# Designing a nanobody against PqqD

Our target is the pyrroloquinoline quinone biosynthesis peptide chaperone PqqD, from a Deltaproteobacteria bacterium.

Target sequence: MIPATGKPSLAPKARLRFDRISGGDMLLYPERGLALNGTAASILKLCDGDRTVEGIVGELHREYLDRTDDDVRHEVSEFLEDLLKRGLLRVLG

Starting nanobody, numbered sequentially along the chain: QVKLEESGGGSVQTGGSLRLTCAASGRTSSINAMGWFRQAPGKEREFVSGINRERTILGYADSVKGRFTISRDNAKNTVDLQMNSLKPEDTAIYYCAASVKYYGSSDEEDFDYWGQGTQVTVSS

Here is the predicted structure of the unmutated complex.
């Protein structure tokens, strides 16, 4: 479980790119890629190693005002935990 | 809960075409990626192609590139696989799969719901 004070960033092998062939946002790493939905792309754009998970949730909650803060927090945490398990994310700080 | 129902399978001669359709019902708003896997006799199930809600294509298996085309109709909650220039090695059970994850991948373990499969047989 990534703590609310953790500062996620992409692992060195991973890059966030818009891919014209696939037609959307991709998280790319050697010989593989994940097609991101709009929410996932927004989360990863905020993973700069300086923002905490709490800060990311706060910024996303402003975009999704029809959801509770707890709902956004759960979705962000679950997504980031999946990427951490895949070795595509680092938690600093 | 999501249910997936495949249709369009059957028998065809080498060089023929088939179109598979997968219809999703239930909590379809939770679905992000949908796709097709196939399993030939004696082989492991393999990713064929997939597409997410934004219509980003997850990819195609190398063996089907240029011959198969995936498309998606979000209003009908369907995904289609147009299979052209079919070969005997395309013979397999084709499974529709759907994911509720925020990303789509070609990994079988990332798909949360599965159809029962439809047989495609390509004769020489």

Every structure and change in binding that follows is a computational prediction, not an experimental observation.

## 1. Position 57

We begin in the binder's CDR2, with I to Q at position 57. This design is predicted to bind much more weakly than the start, which remains the running best. I57 makes a backbone-to-backbone hydrogen bond with target S22, whereas the glutamine version cannot be docked reliably. That bond needs no particular side chain, so the contacts leave the loss unexplained.

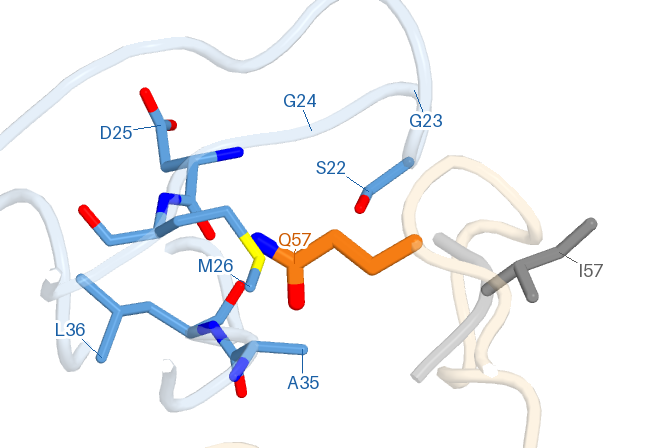
I to Q at position 57, laid onto the earlier pose near target S22 and A35, with the old side chain gray, the new one orange and target residues blue. Each close-up shows one of several predicted models, with close polar atoms joined by dashes; the text follows the consensus of the predictions, so the two can differ.

## 2. Position 102

In CDR3, we try Y to H at position 102. It is predicted to bind more tightly and becomes the running best. Like tyrosine, histidine bonds to the backbone of target N37, hydrogen-bonds to E75 and touches T39 and F79. It also nestles against N37 with an added hydrogen bond, while binder N32 reaches N37 and binder Y103 reaches L83. Perhaps a smaller side chain lets the loop settle closer.

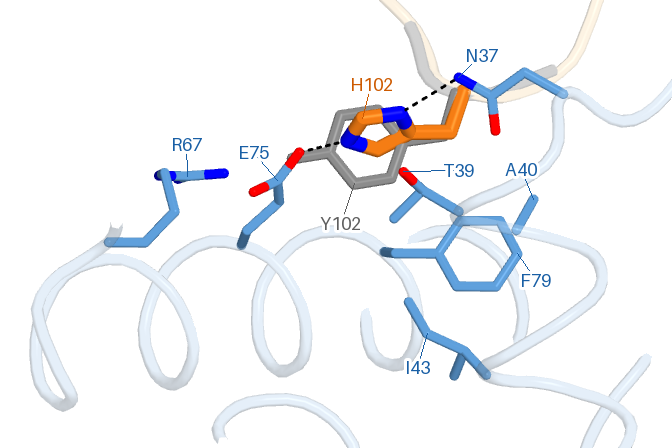
Y to H at position 102, with target N37, T39, E75 and F79.

## 3. Positions 54 and 102

Now we pair E to T at position 54 with H to D at position 102. Predicted binding is much weaker, and the placement is uncertain. Binder E54 had rested against target N37 and hydrogen-bonded to the G38 backbone, which threonine may be too short to reach. Aspartate would also bring negative charge near target E75. Either substitution could be responsible.

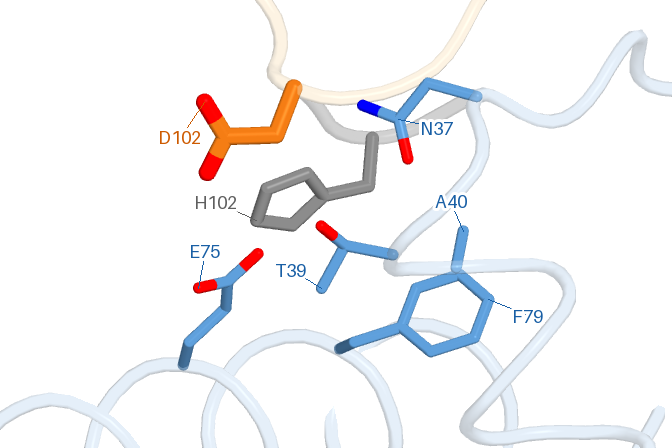
H to D at position 102, with target N37, E75 and F79.

## 4. Position 104

With G to R at position 104, in CDR3, the design is predicted to bind far more weakly. Glycine pairs its backbone with that of A35, in a target strand, but arginine yields no dependable model of the complex. A long, charged side chain may be hard to accommodate here.

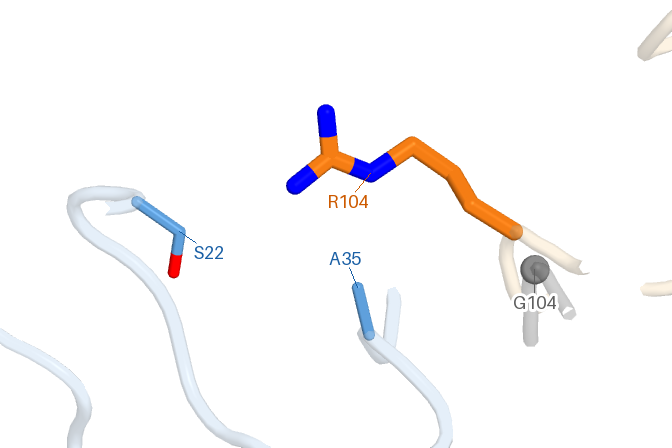
G to R at position 104, with target S22 and A35.

## 5. Positions 56 and 103

Next come T to I at position 56 and Y to W at position 103. Together they are predicted to bind much more weakly, with no trustworthy pose. Binder T56 had fitted against target S22, G23, G24 and A35. Binder Y103 had lain against L34, F79, D82, L83 and R86, hydrogen-bonding to the last. Both replacements are larger, so crowding is plausible at either site.

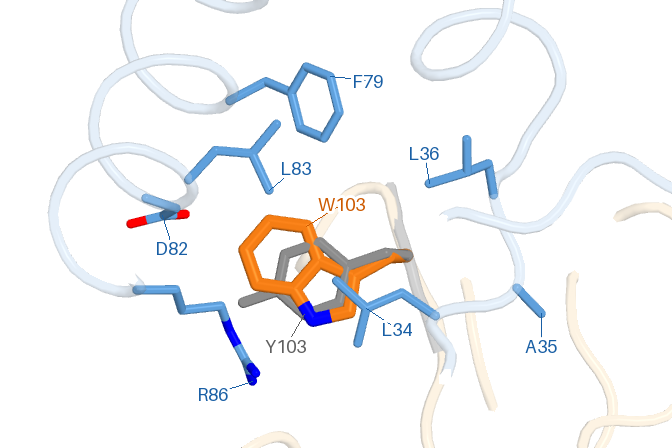
Y to W at position 103, with target L34, F79, D82 and R86.

## 6. Positions 58 and 105

This design combines L to Q at position 58 with S to L at position 105. It is predicted to bind far more weakly, and where it sits is unclear. Binder L58 had a nonpolar contact with target A35, while S105 only grazed L34. Glutamine may suit that alanine poorly, or leucine may crowd CDR3; we cannot separate the two.

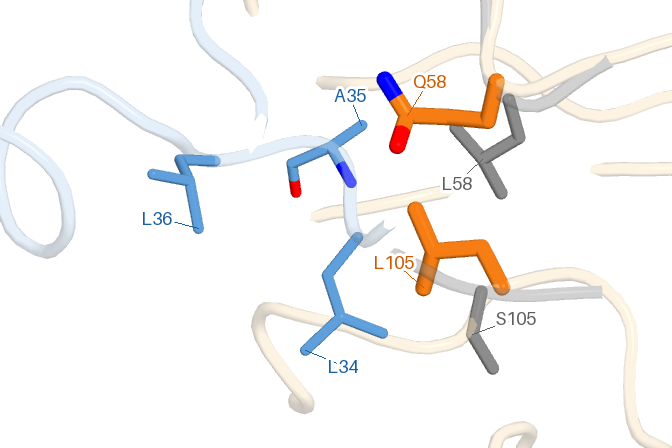
L to Q at position 58 and S to L at position 105, laid onto the earlier pose beside target L34, A35 and L36.

## 7. Position 57

What about I to Y at position 57? Predicted binding is about the same, so we keep isoleucine. Tyrosine gives up the backbone bond to target S22 and leans on A35 instead. Binder Y103 gains contact with L36, but binder N52 loses its bond to the L36 backbone, and T56 leaves S22 and A35. Gains and losses seem to cancel.

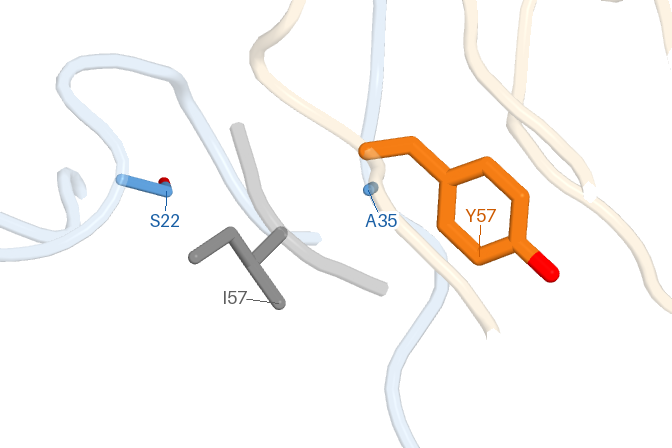
I to Y at position 57, with target S22 and A35.

## 8. Position 103

We try Y to K at position 103, and the design is predicted to bind much more weakly. No convincing pose emerges. Tyrosine's ring had covered target L34 and F79, and a flexible lysine probably cannot replace that flat surface. Its positive charge would also lie near target R86.

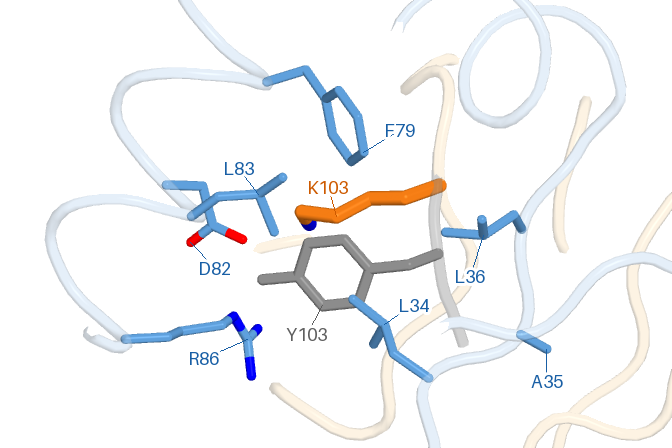
Y to K at position 103, with target L34, F79 and R86.

## 9. Position 56

Here is T to I at position 56, on its own. This too is predicted to bind far more weakly. Of threonine's partners on the target, isoleucine keeps only G24. Binder I57 and N52 lose their bonds to the target backbone, and binder N32 leaves N37. The larger, nonpolar side chain appears to pry CDR2 away, and could alone account for design 5.

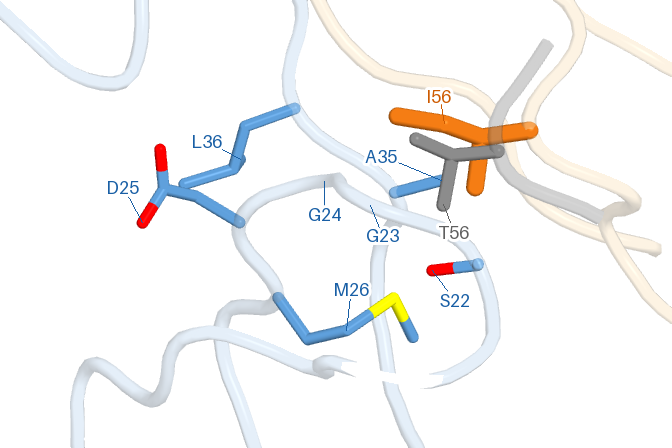
T to I at position 56, with target S22, G23, G24 and A35.

## 10. Positions 103 and 104

Take Y to P at position 103 together with G to S at position 104. The pair is predicted to bind much more weakly, without a reliable placement. Proline removes the aromatic ring from target L34 and F79, and may distort the neighboring backbone that bonds to A35. Serine's share is unknown.

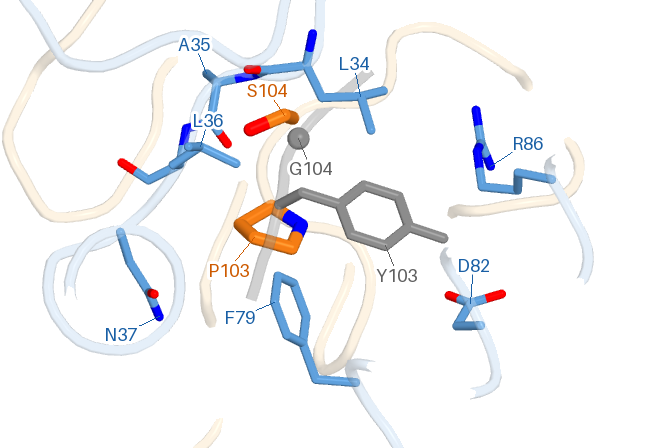
Y to P at position 103 and G to S at position 104, laid onto the earlier pose near target L34, A35 and F79.

## 11. Position 57

With I to L at position 57, the design is predicted to bind more tightly, and it becomes the running best. Leucine preserves the backbone pairing with target S22, adds a hydrogen bond from its own backbone to that serine, and rests against it. The change in shape may seat CDR2 better against this target loop.

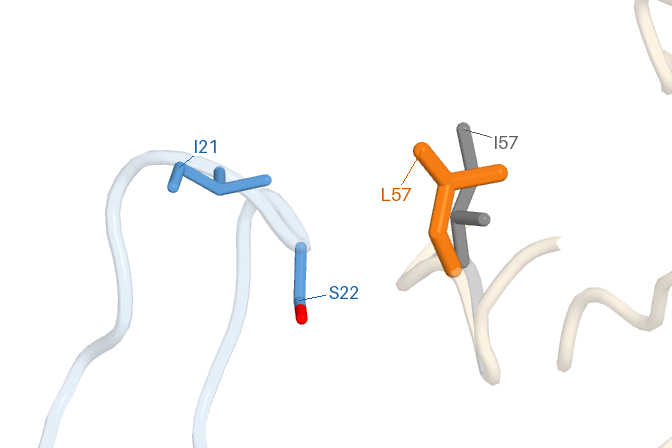
I to L at position 57, with target I21 and S22.

## 12. Positions 58 and 110

We combine L to T at position 58 with D to R at position 110. Predicted binding is far weaker, and the pose is doubtful. Binder L58 had touched target A35, and binder D110, in CDR3, had formed a salt bridge with R86. Reversing that charge could turn attraction into repulsion, though threonine may contribute too.

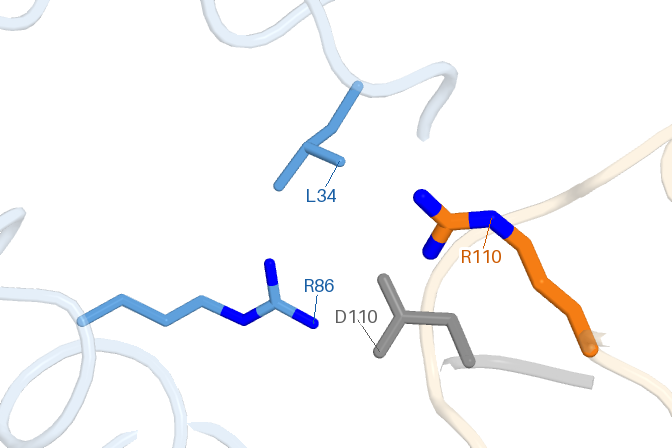
D to R at position 110, with target L34 and R86.

## 13. Position 105

S to N at position 105 leaves predicted binding essentially unchanged, so serine stays. Serine only brushes target R32, L34 and R86. Asparagine makes fuller contact with L34, and binder N32 gains a hydrogen bond to N37, but these extra contacts bring no clear benefit.

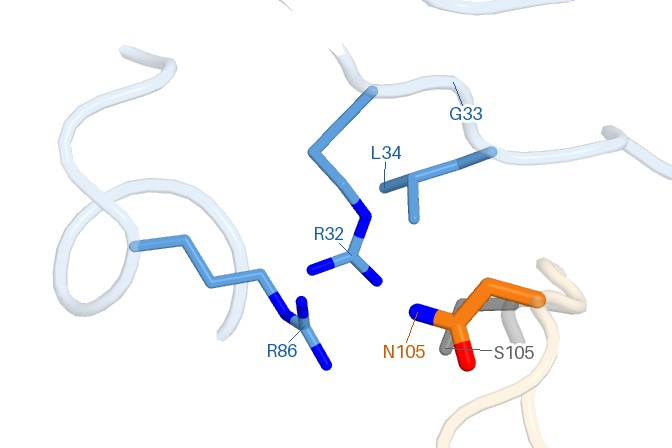
S to N at position 105, with target R32, L34 and R86.

## 14. Position 102

Next is H to V at position 102. This design is predicted to bind more tightly and takes over as the running best. Valine keeps the backbone bond to target N37 and the contacts with N37 and F79, and now sits against A40 and E75. Histidine's extra hydrogen bond to N37 and its T39 contact disappear, as does binder N32's contact with N37. A compact, nonpolar fit seems to matter more here than side-chain hydrogen bonding.

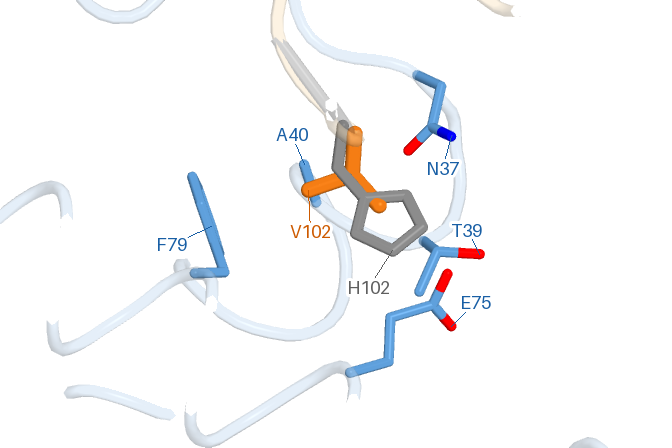
H to V at position 102, with target N37, A40, E75 and F79.

## 15. Positions 52 and 110

Now consider N to M at position 52, in CDR2, with D to S at position 110. The design is predicted to bind about as tightly, and we keep neither substitution. Methionine lies against target A35 and N37, which asparagine only skims in the current model, but binder T56 and L58 lose A35. Serine gives up the salt bridge to R86. The effects may offset each other.

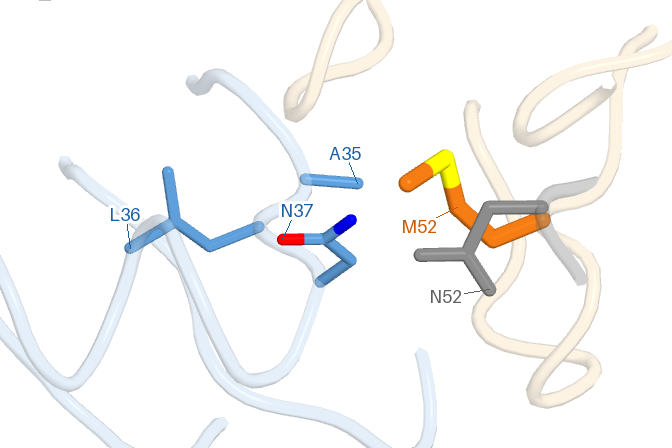
N to M at position 52, with target A35, L36 and N37.

## 16. Positions 57 and 104

We pair L to T at position 57 with G to L at position 104. The result is predicted to bind more tightly, and both substitutions enter the running best. Threonine holds the backbone pairing with target S22, though with less packing. Leucine retains the backbone bond to A35 and adds nonpolar contact with it, while binder L58 lets go of A35. Binder T56 gains contact with G23, and binder K101 forms a salt bridge with D82. We cannot credit either substitution alone, but position 104 evidently has room for a side chain.

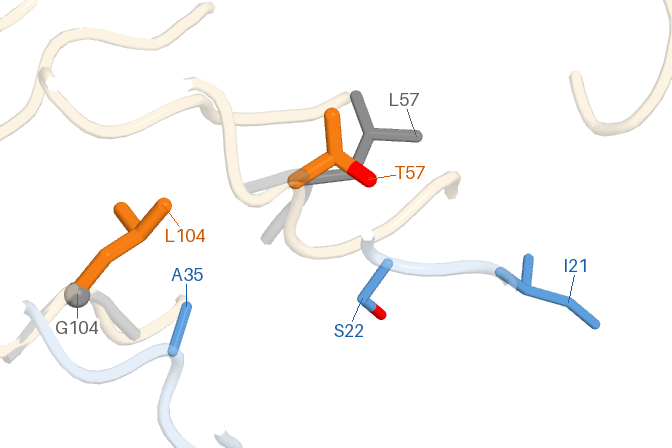
L to T at position 57 and G to L at position 104, with target I21, S22 and A35.

## 17. Position 102

V to I at position 102 makes no real difference to predicted binding, and valine stays. Both bond to the backbone of target N37 and touch N37, A40, E75 and F79. The extra carbon fits but finds no new partner.

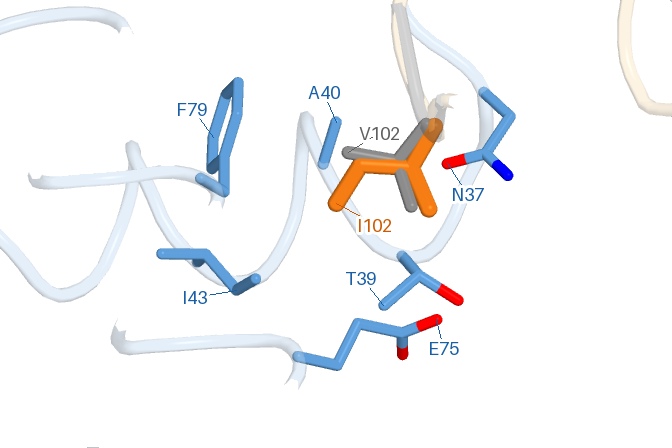
V to I at position 102, with target N37, A40, E75 and F79.

## 18. Position 103

With Y to S at position 103, the design is predicted to bind much more weakly. Serine still touches target L34 and F79, but loses the contact and hydrogen bond that tyrosine now makes with D82. Binder K101 loses its salt bridge, L104 its packing against A35, and T57 trades a hydrogen bond to S22 for simple contact. The tyrosine appears to brace its neighbors.

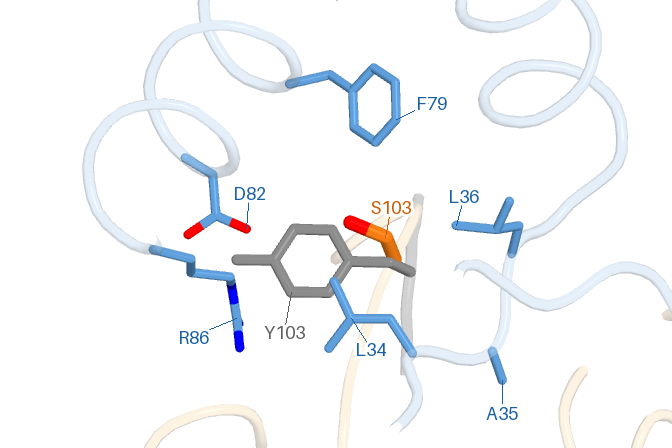
Y to S at position 103, with target L34, F79 and D82.

## 19. Position 107

In CDR3, D to S at position 107 is predicted to bind more weakly, so aspartate stays. It forms salt bridges with target R32 and R86, whereas serine manages only a hydrogen bond to R32. Binder K101 also loses its bridge to D82. Negative charge seems to matter beside these arginines.

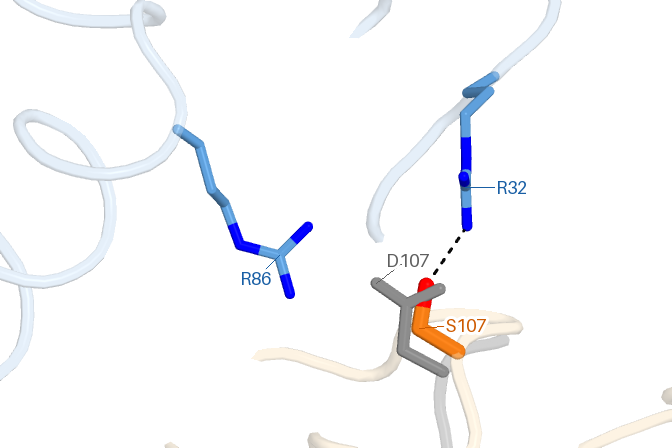
D to S at position 107, with target R32 and R86.

## What this target wants

The overall best is design 16, carrying I to T at position 57, Y to V at position 102 and G to L at position 104. It is predicted to bind far more tightly than the start, with a confidently modelled interface.

Final sequence: QVKLEESGGGSVQTGGSLRLTCAASGRTSSINAMGWFRQAPGKEREFVSGINRERTTLGYADSVKGRFTISRDNAKNTVDLQMNSLKPEDTAIYYCAASVKVYLSSDEEDFDYWGQGTQVTVSS

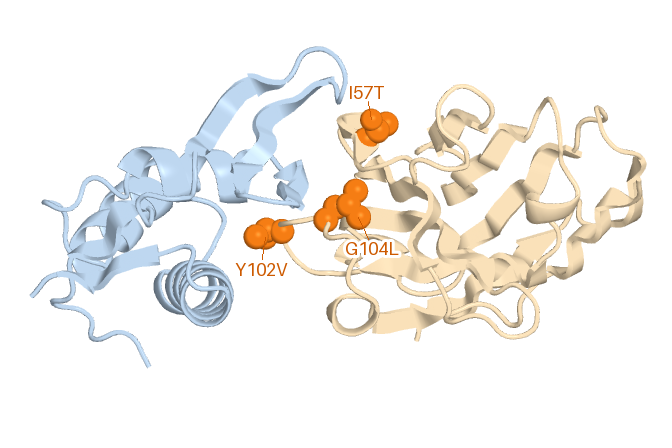
The final complex, with the target pale blue, the binder pale orange and the side chains that differ from the start as orange spheres.

The predictions favor a binder that grips the target's backbone: position 57 at S22, 102 at N37 and 104 at A35, supported by N52 at L36 and E54 at G38.

In CDR3, they favor valine or isoleucine at 102, and tyrosine at 103 against target L34, F79 and D82. Leucine suits 104, at least alongside threonine at 57. Binder D107 supplies negative charge for target R32 and R86, D110 adds to it with less certain value, and K101 meets target D82. In CDR2, they favor the small threonine at 56, while 57 accepts several side chains.

They argue against isoleucine at 56, glutamine at 57, lysine or serine at 103, arginine at 104 and removing the charge at 107. Aspartate at 102 and arginine at 110 also look risky, although each appears only alongside another substitution.